The target is an ABM domain-containing protein from Alphaproteobacteria. Its site combines a helical surface, neighbouring strands and the loop that links them. The binder is a nanobody, numbered sequentially along its chain rather than by an antibody scheme.

Target sequence: MYVRVTTFEVEPASLDKLSEKIVKMAPIAKALPGVLDIYVAWRSDGHGVVVAAYASEGAAMKAVARLQAVWGELAGLLKSAPRTNSYESVEHIFG

Starting nanobody: QVQLQESGGGLVQAGGSLRLSCAASGRTFSLNAMGWFRQAPGKEREFVTAINLKIGLTNYADSVKGRFTISRDNAKNTAYLQMNSLKPEDTAVYYCAGTDLIFEREEKLFDYWGQGTQVTVSS

This is the structural model for those sequences.
């Protein structure tokens, strides 16, 4: 199991637009092989996080190339480049 | 193919400034982001900063935020790193890196690398 955590920031006035784009782009992520789960969460101040779990590092690296279109659609709302970190050691507490 | 060439490294006293340049050549139309990594002796190479070349959004490591500024000149296919308030712990070989991906900071997702330029900050 492999986890990628991305932090992002948008203007608070853009949060409704962010929500709309996330819903619109969700099918792209659902169609990717080896994606186990993705959570997108944000605060009213515009700070947000994406937590993505993958079956393997190989699955994650393949998904990065396809998910680049999703980030391209969101780029106009972002205050700065998203910050991603990868985690190769994962404990699934409720699984 | 994309080739990257760094310049501007050197020796500077603590509190001083340096400006690094990275010129890209080759198939640069596919290049979406450029950035800098650094490697101190006996340590792993670490992310410093990156800029998306088309949108201009930037990302900084916490250790350099507020002191370093990345910029771009798309007409020259060049990225610049302005390093201010330098500290001895900034001493490292600085590598320019590039990727076809839009927003990345992890070393393994950068495909193009310069040969590195030495920055030494004396106390």
């Amino acid at each position: 199991m492999y986890v990628r955590v991305t932090t992002f920031e948008v203007e608070p006035a853009s949060l409704d637009k962010l929500s709309e784009k996330i819903v619109k782009m969700a099918p792209i992520a659902k169609a990717l092989p080896g994606v186990l789960d993705i959570y997108v969460a944000w605060r009213s101040d515009g700070h947000g996080v994406v937590v993505a779990a993958y079956a393997s590092e190989g699955a994650a690296m393949k998904a990065v190339a396809r998910l680049q279109a999703v980030w391209g659609e969101l780029a106009g709302l972002l205050k700065s480049a998203p910050r991603t970190n990868s985690y190769e050691s994962v404990e699934h507490i409720f699984g | 193919q994309v080739q990257l060439q760094e310049s501007g490294g050197g020796l500077v006293q603590a509190g001083g400034s340096l400006r690094l340049s990275c010129a890209a050549s080759g198939r640069t139309f596919s290049l979406n982001a450029m950035g800098w990594f650094r490697q101190a002796p006996g340590k792993e190479r670490e992310f410093v900063t990156a800029i998306n070349l088309k949108i201009g959004l930037t990302n900084y490591a916490d250790s350099v935020k507020g002191r370093f500024t990345i910029s771009r000149d798309n007409a020259k296919n060049t990225a610049y790193l302005q390093m201010n308030s330098l500290k001895p712990e900034d001493t490292a070989v600085y590598y320019c890196a590039g990727t076809d991906l839009i927003f990345e900071r992890e070393e393994k997702l950068f495909d193009y690398w310069g040969q590195g330029t030495q920055v030494t900050v004396s106390s």

All structures and binding outcomes here are computed, not measured. The nanobody's CDR2 lies along the target's L78–P82 loop, while CDR3 spans the helix around Q68 and the strands bearing R4 and R83. Each candidate is compared with the incumbent, the best design so far.

## Candidate 1: E106D

E106D in CDR3 reduces predicted binding. The glutamate forms a salt bridge with target R4, rests against N85 and hydrogen-bonds to S86. With aspartate, the complex cannot be modelled reliably. The charge is the same but the side chain is a carbon shorter, so reach probably matters.

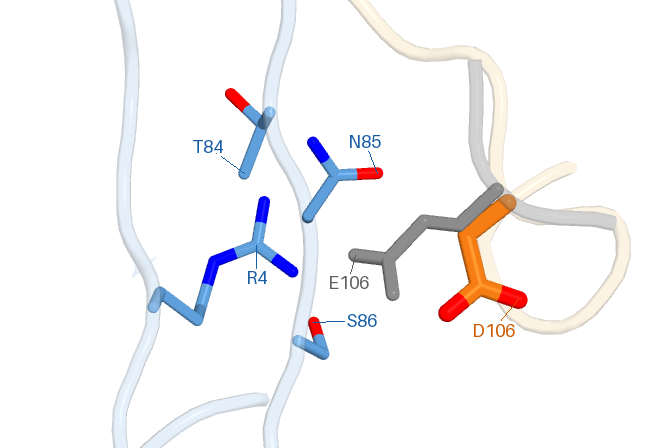
E106D near target R4, N85 and S86, with the old side chain gray, the new one orange and target residues blue. The close-ups each come from a single predicted structure, whose polar contacts are dashed; a bond that most other predictions lack is treated as absent in the text.

## Candidate 2: L101T

With L101T in CDR3, the nanobody is expected to be a much weaker binder. Leucine makes a hydrophobic contact with target V64, whereas the threonine variant has no dependable placement. A smaller, polar side chain is probably a poor partner for valine.

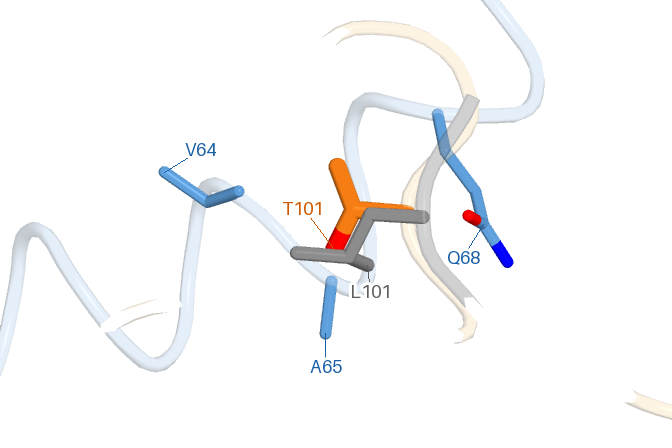
L101T beside target V64, A65 and Q68.

## Candidate 3: T58Q

T58Q in CDR2 leaves predicted binding essentially unchanged. Both residues hydrogen-bond to target A81, backbone to backbone. Such a bond does not use the side chain, which may explain the tolerance. Threonine stays.

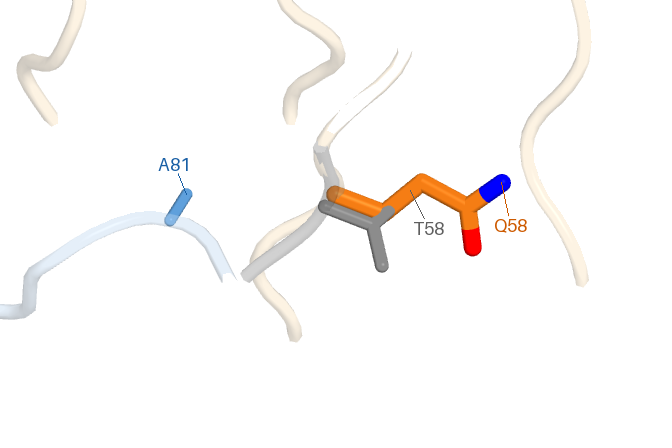
T58Q next to target A81.

## Candidate 4: R105I

Predicted binding is improved by R105I in CDR3. Arginine lies against target R83 and T84, bringing like charges close together. Isoleucine still touches R83 but is neutral, so relief of repulsion is a likely cause. Binder N59 and the backbone of Y60 gain hydrogen bonds to R83, although the salt bridge from binder D62 and some CDR3 packing are lost. This design becomes the incumbent.

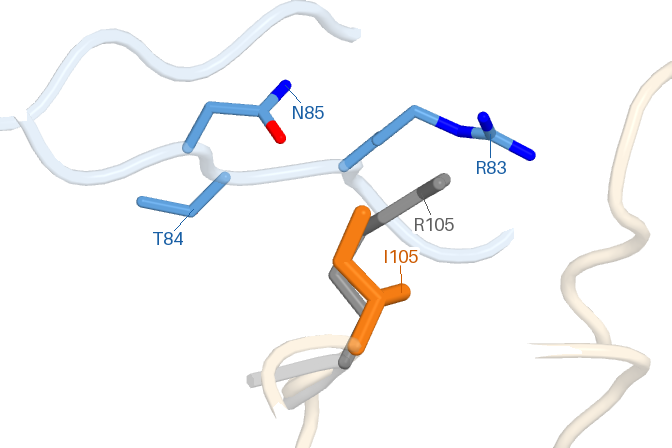
R105I beside target R83, T84 and N85.

## Candidate 5: F103R

F103R in CDR3 makes no real difference to predicted binding. The ring sits among target W71, L78, A81 and P82; arginine instead touches G72 and hydrogen-bonds to Q68 through its backbone. Binder F47, E104 and I105 pick up contacts along target A81–R83, perhaps offsetting both the missing ring and hydrogen bonds lost by binder N59 and Y60. The incumbent keeps phenylalanine.

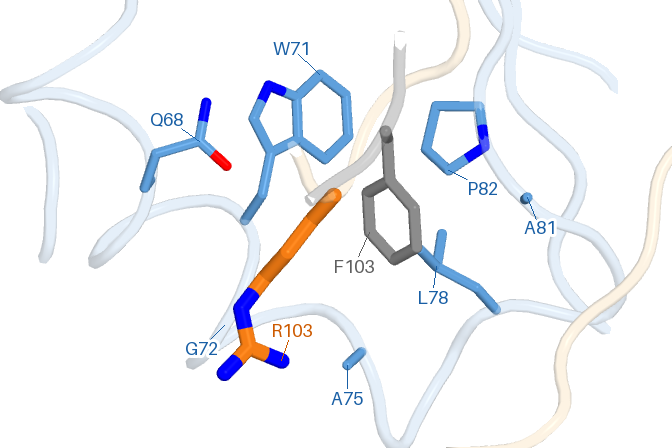
F103R among target Q68, W71, G72, L78, A81 and P82.

## Candidate 6: L101I

Predicted binding is about the same with L101I. Isoleucine meets target V64 just as leucine does. Taken with the threonine result, this suggests that hydrophobic bulk matters here more than branching. Leucine is retained.

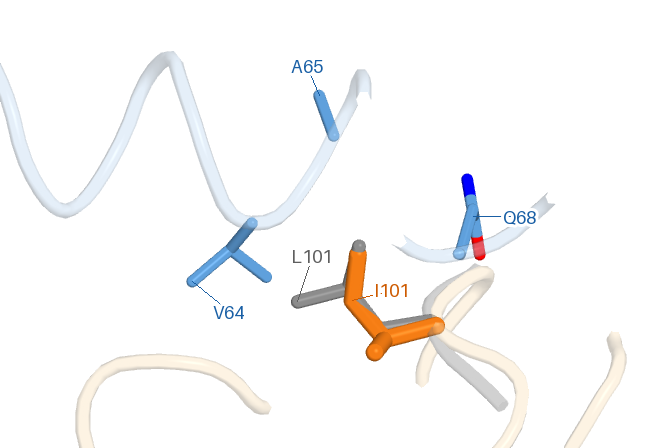
L101I beside target V64, A65 and Q68.

## Candidate 7: L57I

L57I in CDR2 sharply reduces predicted binding. Leucine nestles against target L78, S80 and A81, and its isomer yields no trustworthy complex. Size and hydrophobicity are conserved, so shape is the likely issue: isoleucine branches closer to the backbone.

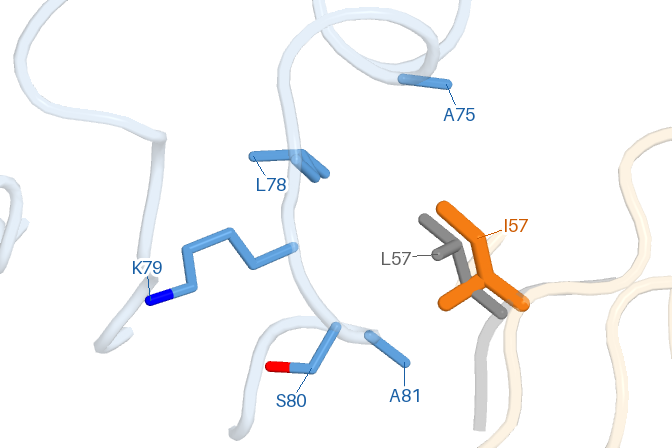
L57I at the target loop containing L78, S80 and A81.

## Candidate 8: K108N

The K108N candidate, changed in CDR3, is expected to be a weaker binder. Lysine hydrogen-bonds to target Y2 and forms a salt bridge with target E57. Asparagine, shorter and uncharged, holds no lasting contact, suggesting that this spot needs a long, positive side chain.

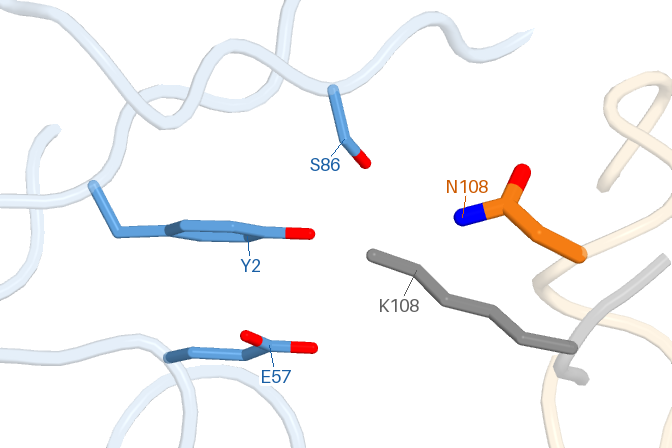
K108N near target Y2, E57 and S86.

## Candidate 9: F103P

With F103P, predicted binding is largely unchanged. Proline gives up the ring's contacts with target W71, L78, A81 and P82, and makes no persistent ones of its own. Binder F47 and I105 again engage target A81–R83 more fully, which may compensate. A residue with extensive contacts can thus be replaceable. The swap is not kept.

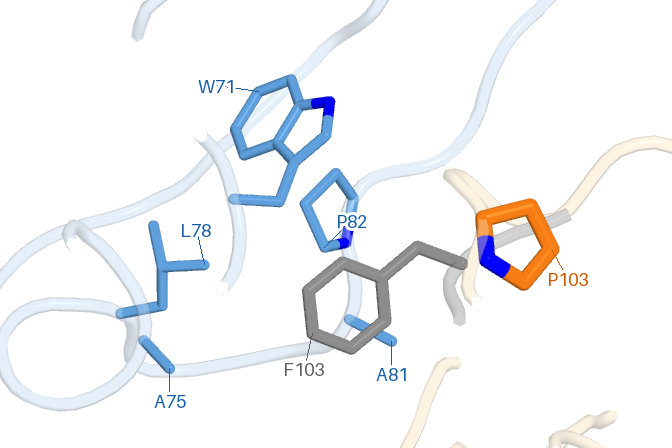
F103P near target W71, L78, A81 and P82.

## Candidate 10: I105Q

I105Q has no appreciable effect on predicted binding. Glutamine keeps the contact with target R83 and adds hydrogen bonds to the backbone of P82 and T84, while binder N59 loses its bonds to P82 and R83. Neutrality appears to count for more than hydrophobicity here. Isoleucine remains.

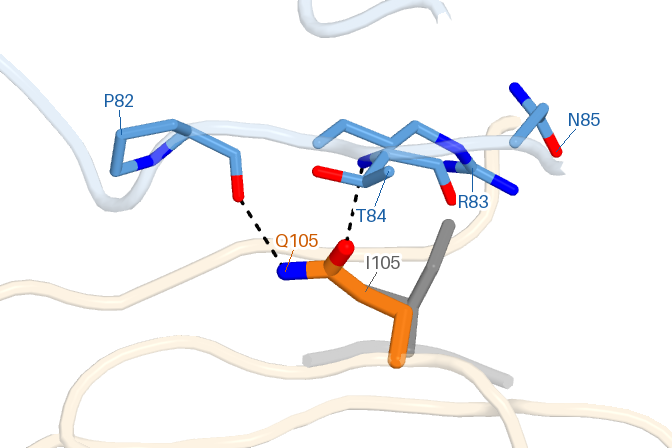
I105Q alongside target P82, R83 and T84.

## Candidate 11: I105K

I105K gives what is expected to be a far weaker binder. In place of isoleucine's contact with target R83, there is no reliable binding arrangement at all. Lysine restores a positive charge here, supporting the idea that R83 repels it.

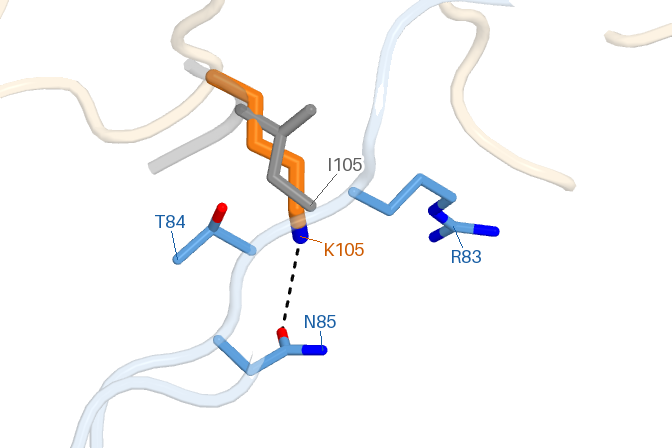
I105K beside target R83, T84 and N85.

## Candidate 12: I55K

Predicted binding is reduced by I55K in CDR2. Both side chains touch target A75, but binder I102 loses its contact with target W71. Alanine offers nothing to pair with a charge, which may contribute, though the contacts do not settle the cause.

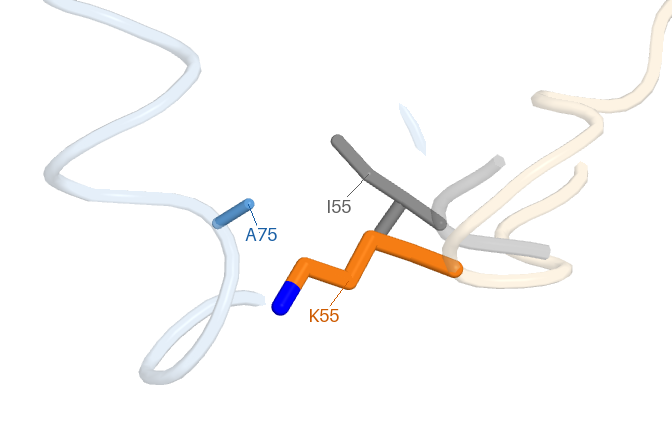
I55K next to target A75.

## Candidate 13: E104L

E104L in CDR3 is expected to make a stronger binder. It trades a salt bridge with target R4 for hydrophobic contact with W71. Binder F103 gains contacts with target Q68 and G72, and framework F47 meets R83, while binder I55 and N59 lose some interactions. Covering the tryptophan is plausibly worth more than the salt bridge, especially as binder E106 can still pair with R4. The incumbent now carries R105I+E104L.

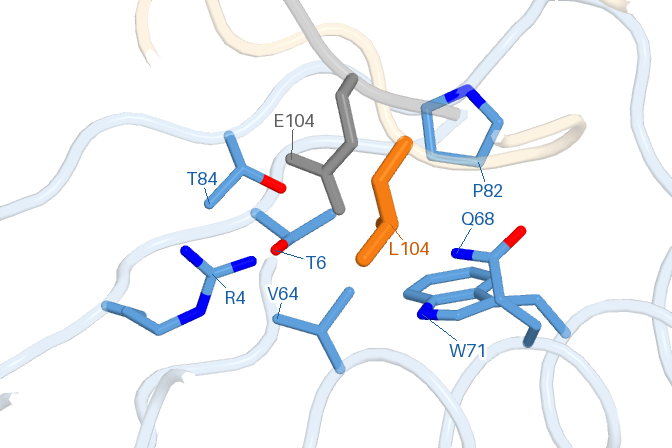
E104L among target R4, Q68, W71 and P82.

## Candidate 14: L57F

L57F greatly reduces predicted binding. Leucine's fit against target L78, S80 and A81 gives way to a complex too uncertain to interpret. The aromatic ring may be too bulky for this loop.

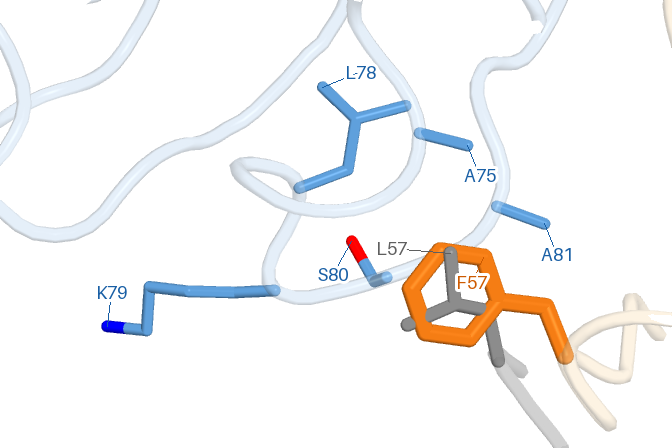
L57F at the target loop containing L78, S80 and A81.

## Candidate 15: I105V

Predicted binding holds roughly steady with I105V. In this incumbent, isoleucine lies against target A81 and R83 and shares backbone hydrogen bonds with P82 and T84. Valine only grazes T84, but binder N59 gains contact with A81 and E106 bonds to the S86 backbone. Another neutral residue is tolerated, though not adopted.

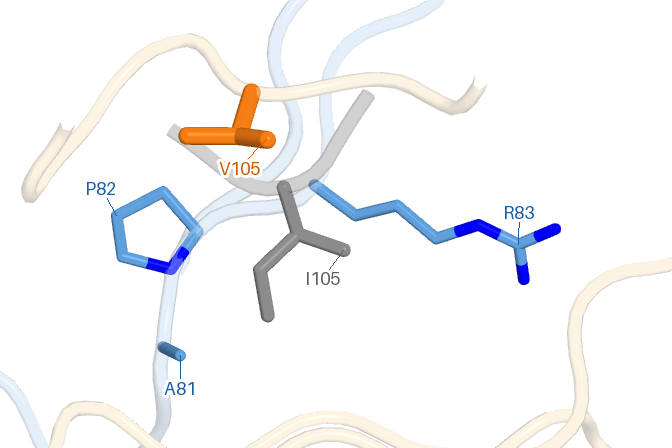
I105V near target A81, P82 and R83.

## Candidate 16: I102L

I102L in CDR3 improves predicted binding. Either residue hydrogen-bonds to target Q68 through its backbone, and the only gain is a bond from binder E106 to the backbone of target S86. Leucine may let the loop settle better, but the local contacts do not explain the result. The swap joins R105I+E104L in the incumbent.

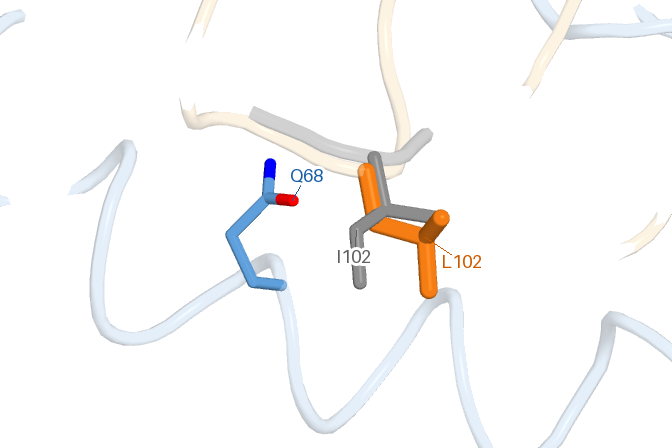
I102L next to target Q68.

## Candidate 17: L104V

With L104V, predicted binding is strongly reduced. Leucine reaches target W71, while valine makes no stable contact with the target. Other contacts rearrange: binder T58 loses its backbone bond to A81, and F47 and N59 no longer rest on R83. Hydrophobicity alone seems insufficient without the length to reach the tryptophan.

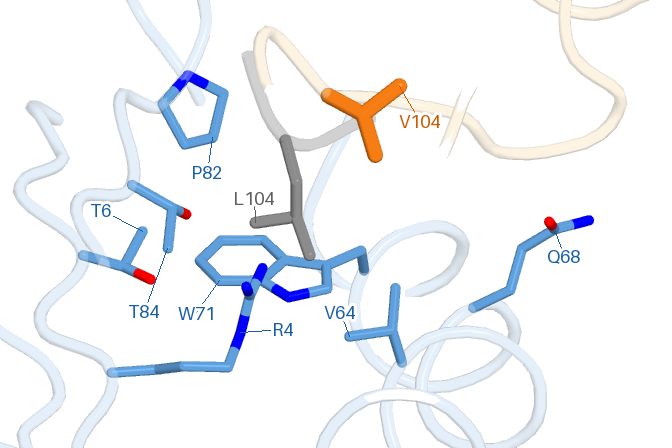
L104V among target R4, Q68, W71 and P82.

## Candidate 18: L57F

Tried on the present incumbent, L57F is again expected to be a much weaker binder. This time the ring can be placed, touching target K79 as well as leucine's partners L78, S80 and A81. However, binder T58 and N59 lose their hydrogen bonds to the A81 backbone. The larger side chain probably pries CDR2 out of position, so touching more of the target need not help.

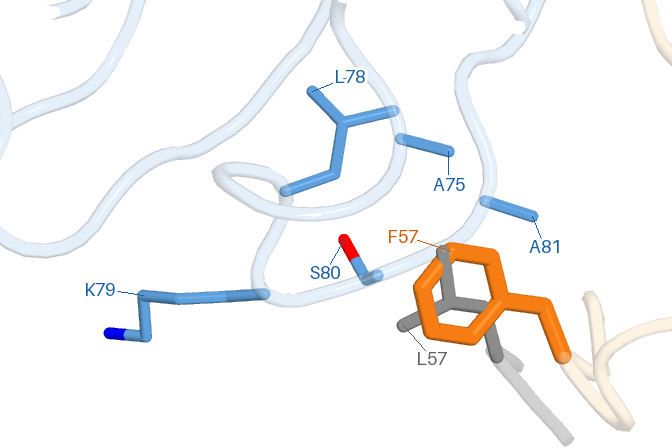
L57F beside target L78, K79, S80 and A81.

## What the target asks of a binder

The best design overall carries I102L+E104L+R105I. It is expected to be a much stronger binder than the starting nanobody, with moderate confidence in its modelled interface.

Final nanobody: QVQLQESGGGLVQAGGSLRLSCAASGRTFSLNAMGWFRQAPGKEREFVTAINLKIGLTNYADSVKGRFTISRDNAKNTAYLQMNSLKPEDTAVYYCAGTDLLFLIEEKLFDYWGQGTQVTVSS

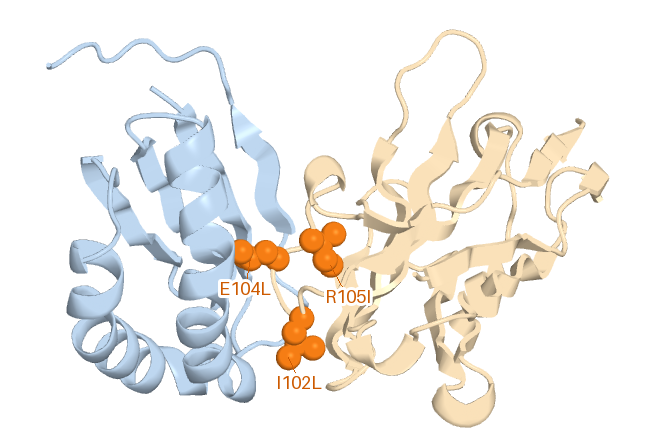
The final complex, with the target pale blue, the binder pale orange and side chains that differ from the start as orange spheres.

In CDR2, the predictions favor leucine at binder position 57 against the target's L78–A81 loop, with neighbouring hydrogen bonds to the A81 backbone intact. Along the helix, they favor leucine or isoleucine at binder 101 for target V64, leucine at 102, and leucine at 104 to reach target W71. Charge is favored where it has a partner within reach: binder E106 for target R4, and binder K108 for target E57 and Y2. Binder 105 does best neutral beside target R83, while 58 and 103 tolerate the swaps tried.

The predictions disfavor positive charge at binder 105, lysine at 55, isoleucine or phenylalanine at 57, and the shorter side chains tried at 101, 104, 106 and 108. On this surface, even a conservative swap needs checking for shape and reach.